Student: Which surface of this target does the binder cover? The target is a DUF1801 domain-containing protein from Hydrogenophaga sp. PAMC20947, and the binder is a nanobody.
Target sequence: MTPFQSQAVAAKFASYPPEAREALLALREIAWETARSMPEVGGIEETLKWGEPAYGTKSKVGSTVRMDWKTRAPGSYALYFNCQTDLVETFRTLFPNDFVFEGNRALVFRLGETIPADSVAFCMAAAFSYHLNKKKQRSSAPRRSGR
Starting nanobody sequence: DVQLVESGGGLVQAGGSLRLSCAASGFTFSDYNMYWGRQAPGKGREWVSGIMYDGNIKAYASSVKGRFTISRDNAKNTLYLQMNNLKPEDTALYYCVKIDTVDDDDSGSSGIYIYWGQGTQVTVSS

This is the structural model for those sequences.
């Protein structure tokens, strides 16, 4: 298990019920493993945003990924993505059977069910390289307006 | 013009292997994540595998994990799918897939475009 670098984040994980904590720690390890395989991203930082564990790229080339368990839905937990990106729309198209989606912001999981670790890693990788890829794709796409 | 041309399909007996190729043109291939999808007879399209733009991160549907390997050669603008230990349930039309974003400046356009190849047929006999 990757050591915590922030006491605040460690305390947040400790505050979850045991089953939810175990599930979120598994997602956390996928986030660290994914970032380690992406040298172009320049590493990620672990923080709290809105009281949720949050994983953002140090070099600002990605979009932040958050995770949490909510007392209002005690049987489930989620990964959250910035709803102003096309990330969740893209994931819904690619992985219609791998995830339960909530709006344009979340992938929802049920406690006790096996997660599709490869698909989760891919989603996190897409987020961590989001702005890098958008910039590359804009520079390679036609620029002519049809106005 | 974006073009995705699949090849390498065919008839193979269960337990056999095939290697699919997708020749890409009309865009900077190394800037895009790439995907394989398939459509079995009488079923909807399903995702098979995806690979990040630089080839470092790969993902597979659970039904093919451990048997299929996605790869890319960015110097040749080519996406590959190595399919081993094929099963009759792998019978499908296989598609190379590219997902693009709509221009997100102040034009008000949003969403994604999905480019599909014509597909290459894989038939696995029992």
């Amino acid at each position: 298990m990757t050591p915590f670098q922030s006491q605040a984040v460690a305390a947040k994980f400790a505050s979850y019920p045991p089953e939810a904590r175990e599930a979120l720690l598994a997602l956390r390890e996928i986030a660290w493993e994914t970032a380690r395989s992406m040298p172009e991203v320049g590493g990620i930082e672990e923080t709290l945003k809105w009281g949720e564990p949050a994983y953002g790229t140090k070099s600002k080339v990605g979009s932040t990924v958050r995770m949490d368990w909510k007392t209002r839905a005690p049987g489930s937990y989620a990964l959250y993505f910035n709803c102003q990106t096309d990330l969740v729309e893209t994931f819904r198209t690619l992985f219609p059977n791998d995830f339960v989606f909530e709006g344009n912001r979340a992938l929802v999981f049920r406690l006790g069910e096996t997660i599709p670790a490869d698909s989760v890693a891919f989603c996190m990788a897409a987020a961590f390289s989001y702005h890098l890829n958008k910039k590359k794709q804009r520079s390679s796409a036609p620029r002519r307006s049809g106005r | 013009d974006v073009q995705l041309v699949e090849s390498g399909g065919g008839l193979v007996q269960a337990g056999g292997s095939l290697r699919l190729s997708c020749a890409a043109s009309g865009f900077t291939f190394s800037d895009y994540n790439m995907y394989w999808g398939r459509q079995a007879p009488g079923k909807g399209r399903e995702w098979v595998s995806g690979i990040m733009y630089d080839g470092n991160i790969k993902a597979y549907a659970s039904s093919v994990k451990g048997r299929f390997t996605i790869s890319r050669d960015n110097a040749k603008n080519t996406l590959y799918l190595q399919m081993n230990n094929l099963k009759p349930e792998d019978t499908a039309l296989y598609y190379c897939v590219k997902i693009d974003t709509v221009d997100d400046d102040d034009s008000g356009s949003s969403g994604i475009y999905i480019y599909w190849g014509q597909g290459t047929q894989v038939t696995v006999s029992s």

Tutor: It covers a mostly helical face, with residues numbered sequentially along each chain. At its centre is a greasy patch: the target's Met38, Leu94, Phe95, Phe122 and Ala125. The binder's Tyr35, Trp47, Met52, Ile57 and Ala59 sit over it. Around it lies a charged rim, with acidic Glu40, Asp86, Glu89 and Asp118 and basic Lys134, Lys136 and Arg138. CDR3 runs along the Asp86, Glu89 and Lys134 side. These structures and outcomes are all computed, not measured, so real binding could turn out differently.

Student: Start with Ser110Asp in CDR3. Ser110 has no steady contact with the target. How does the mutant compare with the parent, here the starting design?

Tutor: It probably outperforms the parent, by a large margin, and becomes the new parent. Asp110 pairs backbone to backbone with the target's Gln84, hydrogen-bonds to Tyr130, forms a salt bridge with Lys134 and packs against Thr85 and Asp86. The likely reason is its negative charge, which suits nearby Lys134.

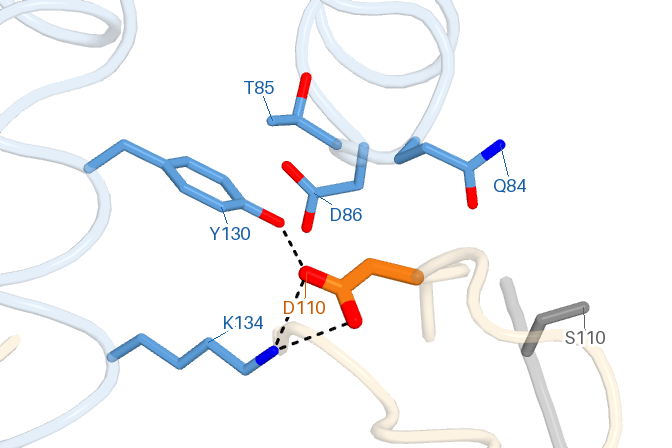
Ser110Asp with the old binder laid onto the new pose: old side chain gray, new one orange, target residues Gln84, Thr85, Asp86, Tyr130 and Lys134 blue. In every panel, a dashed line is a polar contact in that particular model; the text goes by what most predictions agree on, which may be fewer bonds.

Student: Next come Thr101Ser, Asp110Ser and Ile114Leu together, all in CDR3. Thr101 hydrogen-bonds to Asp86 and packs on it and Lys134; Asp110 has the contacts you just gave; Ile114 only grazes Thr93. Is this mutant predicted to bind more tightly than the parent?

Tutor: No, less tightly, by prediction, so the parent stays. Ser101 keeps its bond to Asp86 and adds one to Lys134, while Leu114 still just brushes Thr93. Ser110 is left with Asp86 and a hydrogen bond to the backbone of Thr85. Losing the charge beside Lys134 may matter most, though the three edits can't be separated.

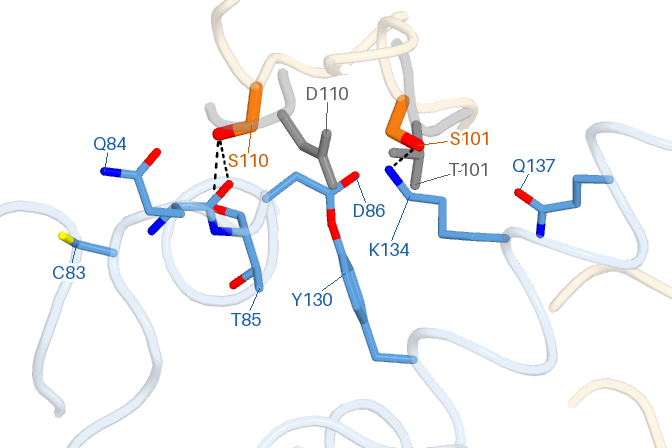
Asp110Ser and Thr101Ser, near the target's Cys83, Gln84, Thr85, Asp86, Tyr130, Lys134 and Gln137.

Student: What's the likely effect of Tyr35Ala with Gly111Arg? Tyr35, in CDR1, packs on Leu94 and Phe122, and Gly111, in CDR3, lightly touches Asp86 and Glu89.

Tutor: Likely a large loss in binding, and the parent is kept. The model can't place either new residue reliably, so there are no contacts to read. Alanine is too small to replace an aromatic ring over Leu94 and Phe122, which may be part of it, but Gly111Arg could share the blame.

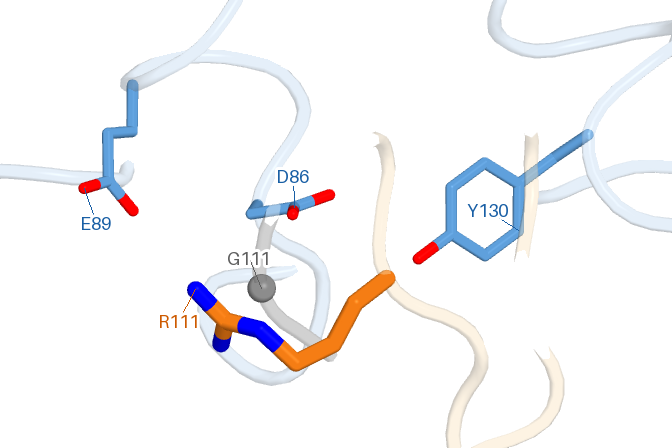
Gly111Arg, near the target's Asp86, Glu89 and Tyr130.

Student: Now Asp103Gln and Ser109Arg, both in CDR3. Asp103 packs on Lys134 and forms salt bridges with Lys134 and Arg138; Ser109 sits loosely by Cys83 and Gln84. How does the pair compare with the parent?

Tutor: It probably outperforms the parent, and is carried forward. Gln103 hydrogen-bonds to Arg143 and packs on it, and Arg109 packs on Gln84. Since two salt bridges disappear, the contacts don't really explain the gain, and neither edit can claim it alone.

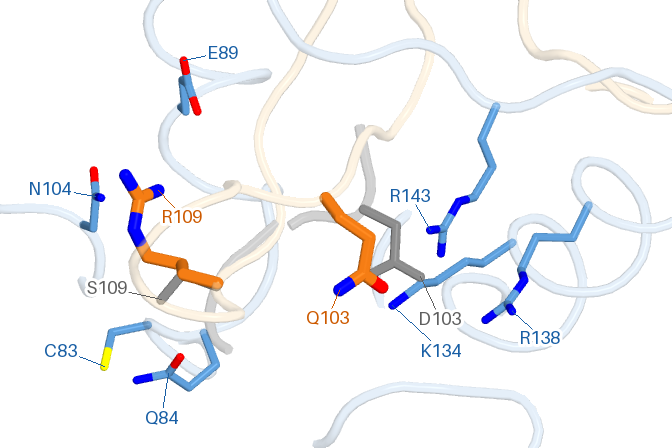
Asp103Gln and Ser109Arg, near the target's Cys83, Gln84, Glu89, Asn104, Lys134, Arg138 and Arg143.

Student: Would a mutant with Thr28Leu, Ala59Glu and Gly111Asn be expected to bind more tightly than this new parent? Thr28, in CDR1, hardly reaches Ser140; Ala59, in CDR2, packs on Phe122; Gly111 is lightly against Asp86 and Glu89.

Tutor: No, far less tightly, according to the model, so the parent stays. None of the three new residues gets a trustworthy position. A charged glutamate is a poor match for greasy Phe122, which may contribute, but the edits came as a set.

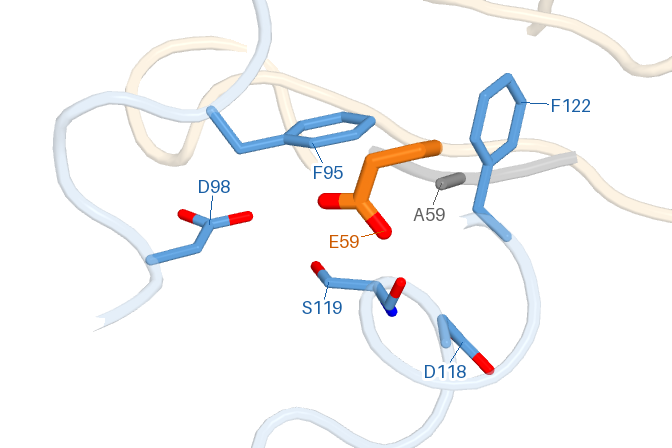
Ala59Glu, near the target's Phe95, Asp98, Asp118, Ser119 and Phe122.

Student: What about Arg109Tyr plus Asp110Tyr? Arg109 packs on Gln84. Asp110 has its backbone pairing with Gln84, a hydrogen bond to Tyr130, a salt bridge with Lys134, and packing on Thr85 and Tyr130.

Tutor: Likely a large loss in binding; the parent remains. Tyr109 finds no lasting partner. Tyr110 still hydrogen-bonds to Tyr130 and packs on Thr85 and Asp86, but the pairing with Gln84 and the salt bridge are gone. Tyrosine can't supply aspartate's charge for Lys134, a plausible part of the loss.

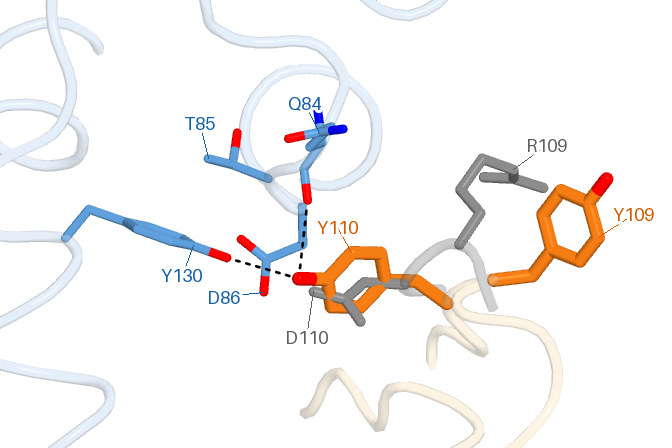
Asp110Tyr and Arg109Tyr with the old binder laid onto the new pose, near the target's Gln84, Thr85, Asp86 and Tyr130.

Student: Evaluate Ile51Trp with Ile114Gln. Ile51, in CDR2, has only slight contact with Phe122, and Ile114 has as little with Thr93.

Tutor: The mutant probably underperforms the parent badly, and is dropped. Both new residues touch the target as lightly as before. Elsewhere, Ile57 loses Met38, and Asp54 comes near Glu40, which has the same charge. Tryptophan is much bulkier than isoleucine and may disturb its surroundings, but the contacts leave most of the drop unexplained.

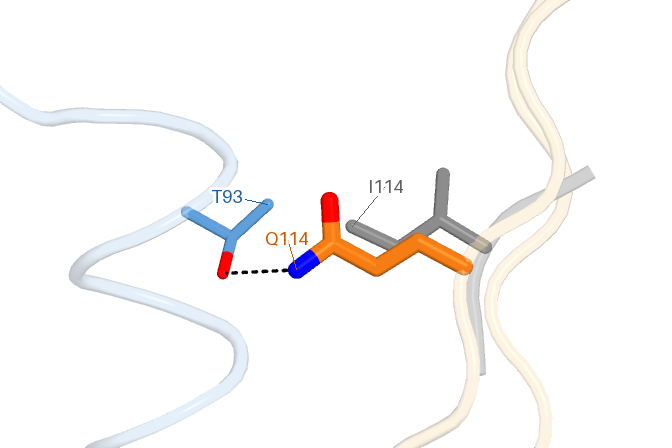
Ile114Gln, near the target's Thr93.

Student: Is Tyr35Phe with Gly50Leu predicted to bind more tightly than the parent? Tyr35 packs on Leu94 and Phe122, and Gly50, in CDR2, just meets Phe122.

Tutor: No, much less tightly, as predicted, and the parent stands. Phe35 keeps both partners, and Leu50 packs on Phe95 and Phe122. But Ala59 swaps Phe122 for Asp118, and Asp54 again nears Glu40. Leucine's bulk where glycine had none may cause this crowding, though the lost tyrosine hydroxyl isn't ruled out.

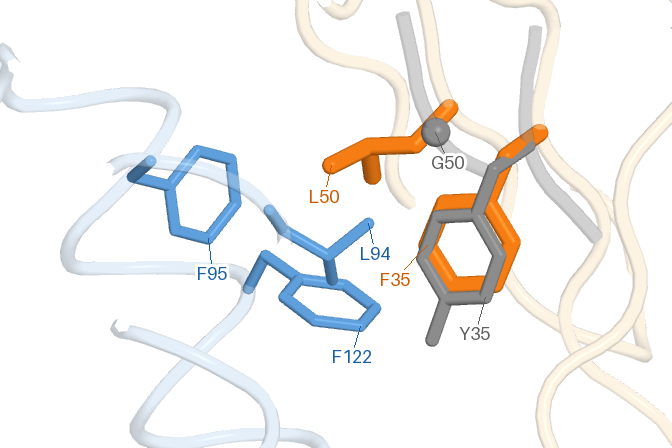
Tyr35Phe and Gly50Leu, near the target's Leu94, Phe95 and Phe122.

Student: What's the likely effect of Asn33Gln, a single edit in CDR1? Asn33 makes only slight contact with Phe122 and Asn133.

Tutor: Likely a loss in binding, so the parent is unchanged. Gln33 does pack on Phe122, but Trp47 loses Leu94 and Asp54 sits near Glu40. The longer side chain may be pushing its neighbours out of place.

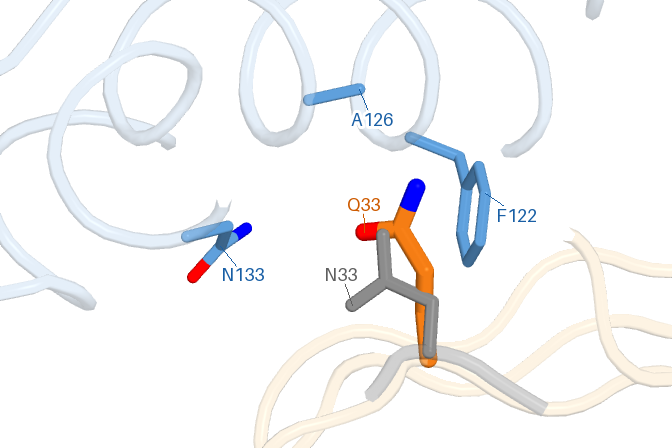
Asn33Gln, near the target's Phe122, Ala126 and Asn133.

Student: Next, Ile51Val and Asp100Pro. Ile51 is lightly against Phe122, and Asp100, in CDR3, lightly against Asp86. How do they fare against the parent?

Tutor: The mutant probably underperforms by a wide margin, and isn't kept. Val51 touches Phe122 no more than before, Pro100 has no stable contact, and the whole pose shifts. Thr101 loses its hydrogen bond to Asp86, and Asp31 its backbone one to Gln137. Proline restricts the backbone, which may have moved the loop, but Ile51Val is there too.

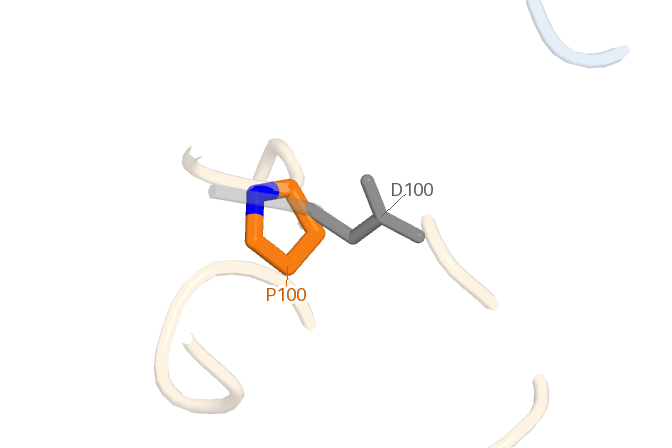
Asp100Pro, with no target residue close enough to be drawn.

Student: Is Tyr32Lys, alone in CDR1, predicted to bind more tightly than the parent? Tyr32 packs on Gln137.

Tutor: No, just as tightly, by prediction, so the parent is retained. Lys32 hydrogen-bonds to Gln137 in place of the packing. Both side chains can engage that polar residue, which may be why little changes.

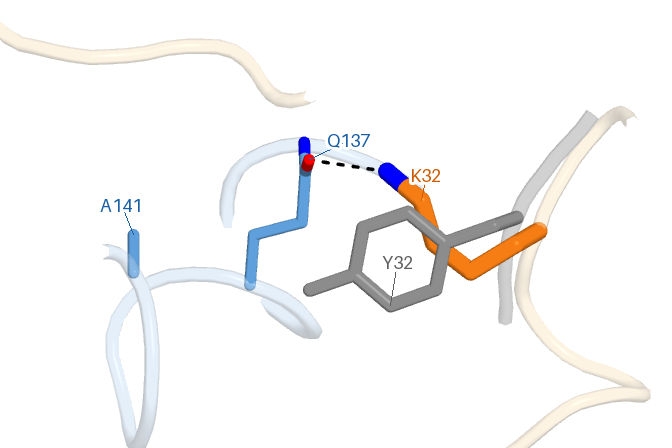
Tyr32Lys, near the target's Gln137 and Ala141.

Student: What would Asp31Ala, Tyr53Phe and Asp54Asn do together? Asp31, in CDR1, packs on Lys136 and hydrogen-bonds through its backbone to Gln137. In CDR2, Tyr53 hydrogen-bonds to Glu40 and packs on Ser129 and Asn133, while Asp54 has no steady partner.

Tutor: Likely a gain in binding, and this becomes the new parent. Ala31 keeps both of Asp31's contacts. Phe53 gives up the hydrogen bond but packs on Met38, Glu40, Ser129 and Leu132. Asn54 hydrogen-bonds to Glu40 and to the backbone of Ser37. Being neutral, asparagine can sit beside Glu40 without repulsion, which may help, though the credit can't be divided.

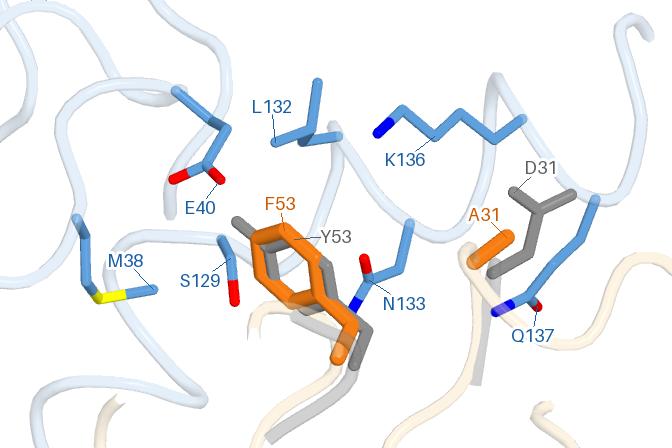
Tyr53Phe and Asp31Ala, near the target's Met38, Glu40, Ser129, Leu132, Asn133, Lys136 and Gln137.

Student: Evaluate Asp106Gly, Gly108Ser and Gly111Ser, all in CDR3, against this parent. Asp106 has no lasting contact, Gly108 is just within reach of Gln84, and Gly111 of Asp86 and Glu89.

Tutor: The mutant probably matches the parent, which stays. All three positions touch the target as little as before. Replacing small or unengaged residues with other small ones seems to cost nothing here.

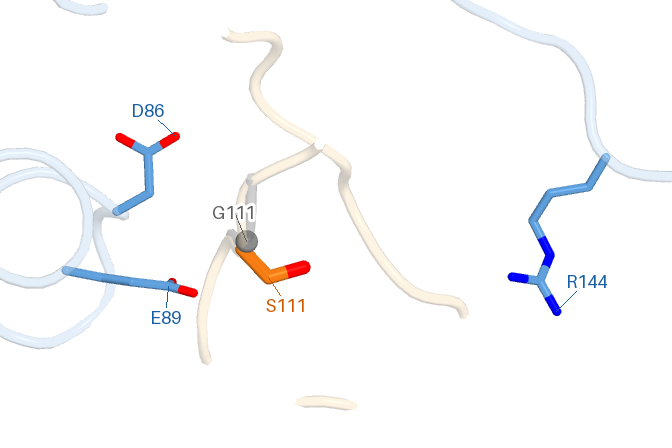
Gly111Ser, near the target's Asp86, Glu89 and Arg144.

Student: Is the mutant with Ile57Val and Asp105Pro expected to bind more tightly? Ile57, in CDR2, packs on Thr34, Ser37, Met38, Ala121 and Phe122; Asp105, in CDR3, has no steady contact.

Tutor: No, about equally tightly, the model suggests, so the parent holds. Val57 packs on Ala121, Phe122 and Ala125, and Pro105 stays free of the target. Valine is slightly smaller but still greasy, which probably suits this patch well enough.

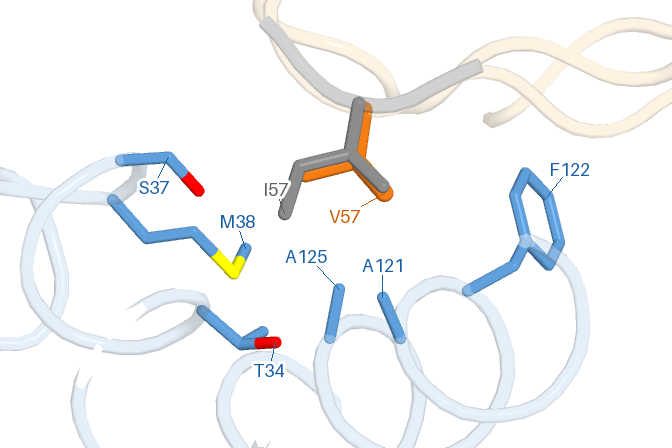
Ile57Val, near the target's Thr34, Ser37, Met38, Ala121, Phe122 and Ala125.

Student: What's the likely effect of Asp104Asn with Ile112Pro, both in CDR3? Asp104 has no steady contact, and Ile112 packs on Asp86 and Glu89.

Tutor: Likely a large loss in binding; the parent is kept. Asn104 remains without a partner, and Pro112 packs on Glu89 only. Nearby, Thr101 loses its hydrogen bond to Asp86, Arg109 its packing on Gln84, and Asp110 its backbone pairing with Gln84. Proline's rigid backbone may disturb the loop.

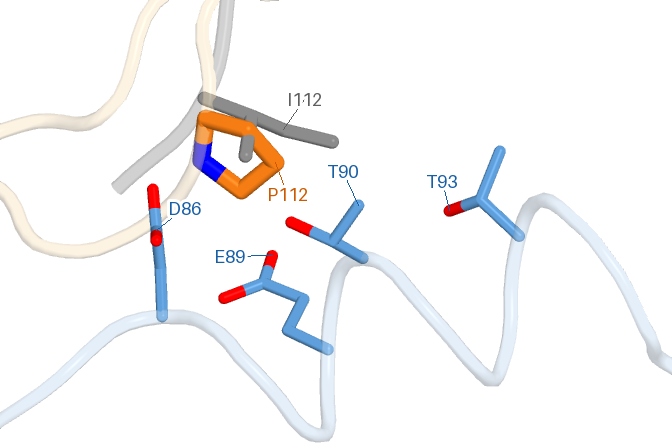
Ile112Pro, near the target's Asp86, Glu89, Thr90 and Thr93.

Student: And Asp104Asn by itself, again from a residue with no steady contact?

Tutor: It probably matches the parent, which doesn't change. Asn104 is still unengaged, so a neutral outcome makes sense. It also makes Ile112Pro the likelier source of the previous mutant's loss.

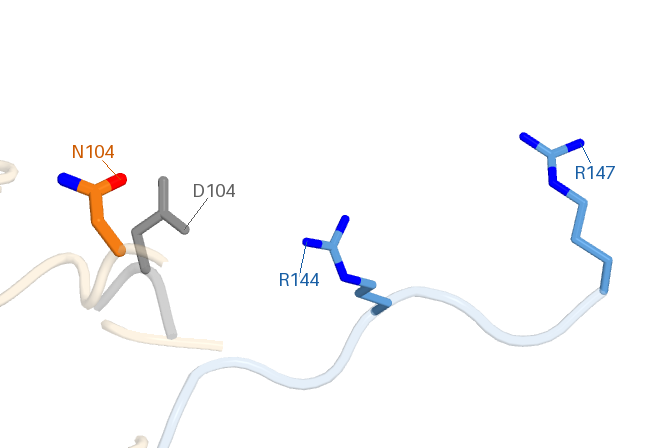
Asp104Asn, near the target's Arg144 and Arg147.

Student: Is Gly111Pro alone predicted to bind more tightly than the parent? Gly111 rests lightly on Asp86 and Glu89.

Tutor: No, less tightly, by prediction, and the parent stays. Pro111 retains only a slight touch on Glu89, and neighbouring Asp110 loses its packing on Thr85. Glycine's flexibility may be useful here, and proline removes it.

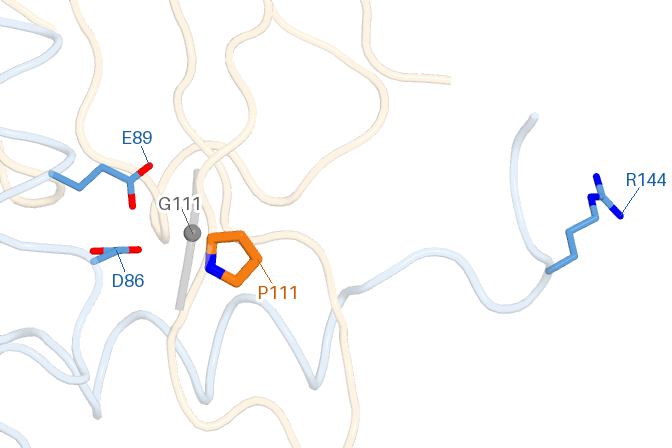
Gly111Pro, near the target's Asp86, Glu89 and Arg144.

Student: Now Ala59Met with Gly111Tyr. Ala59 packs on Phe95 and Phe122; Gly111 has the same light contacts as before. What's the likely effect?

Tutor: Likely no real change, so the parent is kept. Met59 packs on the same two phenylalanines, and Tyr111 hydrogen-bonds to Arg147 and packs on it. Ile57 loses Ala121, however, and Thr101 its hydrogen bond to Lys134. Gains and losses may roughly cancel.

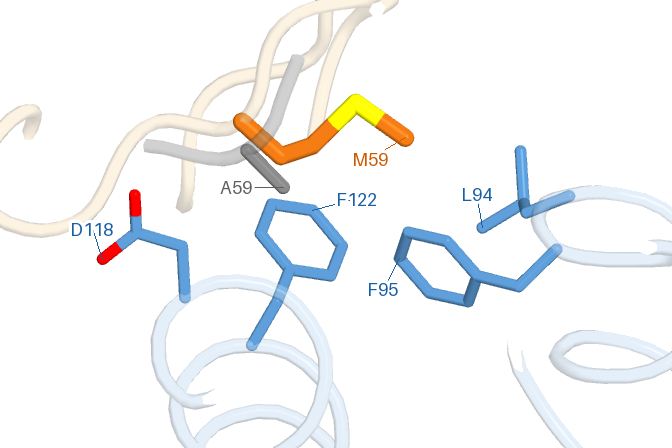
Ala59Met, near the target's Leu94, Phe95, Asp118 and Phe122.

Student: So which design ends up best?

Tutor: The mutant that brought in Ala31, Phe53 and Asn54, on top of Gln103, Arg109 and Asp110. It is predicted to be far better than the starting design, with a confidently modelled interface.
Final nanobody sequence: DVQLVESGGGLVQAGGSLRLSCAASGFTFSAYNMYWGRQAPGKGREWVSGIMFNGNIKAYASSVKGRFTISRDNAKNTLYLQMNNLKPEDTALYYCVKIDTVQDDDSGRDGIYIYWGQGTQVTVSS

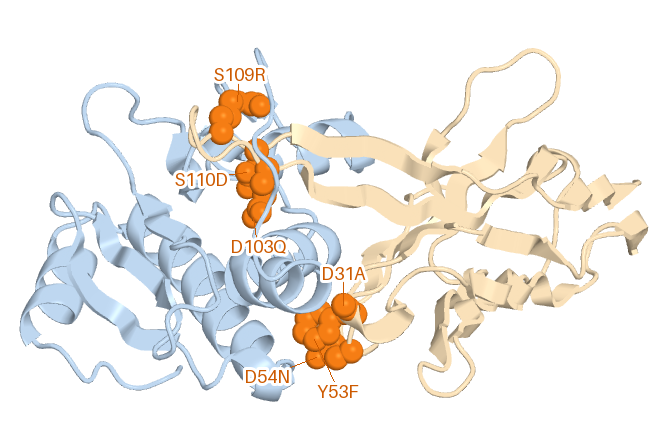
The whole final complex, target pale blue and binder pale orange, with side chains that differ from the start as orange spheres.

Student: What does this target want from a binder, then?

Tutor: The predictions favor a greasy centre. Tyr35 belongs over Leu94 and Phe122; both mutants that changed it lost heavily, though each carried a second edit. Position 57 accepts isoleucine or valine, and 59 accepts alanine or methionine, while glutamate at 59 appeared only in a failing set. At the rim, position 110 favors aspartate, near Tyr130 and Lys134: its arrival alone brought a large predicted gain, and both mutants that removed it did worse. Phenylalanine at 53 and neutral asparagine at 54 look good near Glu40, but they arrived together with Ala31.

Student: And what should a designer avoid?

Tutor: By these predictions, proline at 111, and very probably at 112, where isoleucine packs on Asp86 and Glu89. It isn't harmful everywhere, since the mutant with Pro105 held level. Lengthening Asn33 to glutamine also looks costly, and extra bulk at 50 or 51 is suspect but never tested alone. Positions 32 and 104 each took a single edit without real change, so they seem to offer more freedom.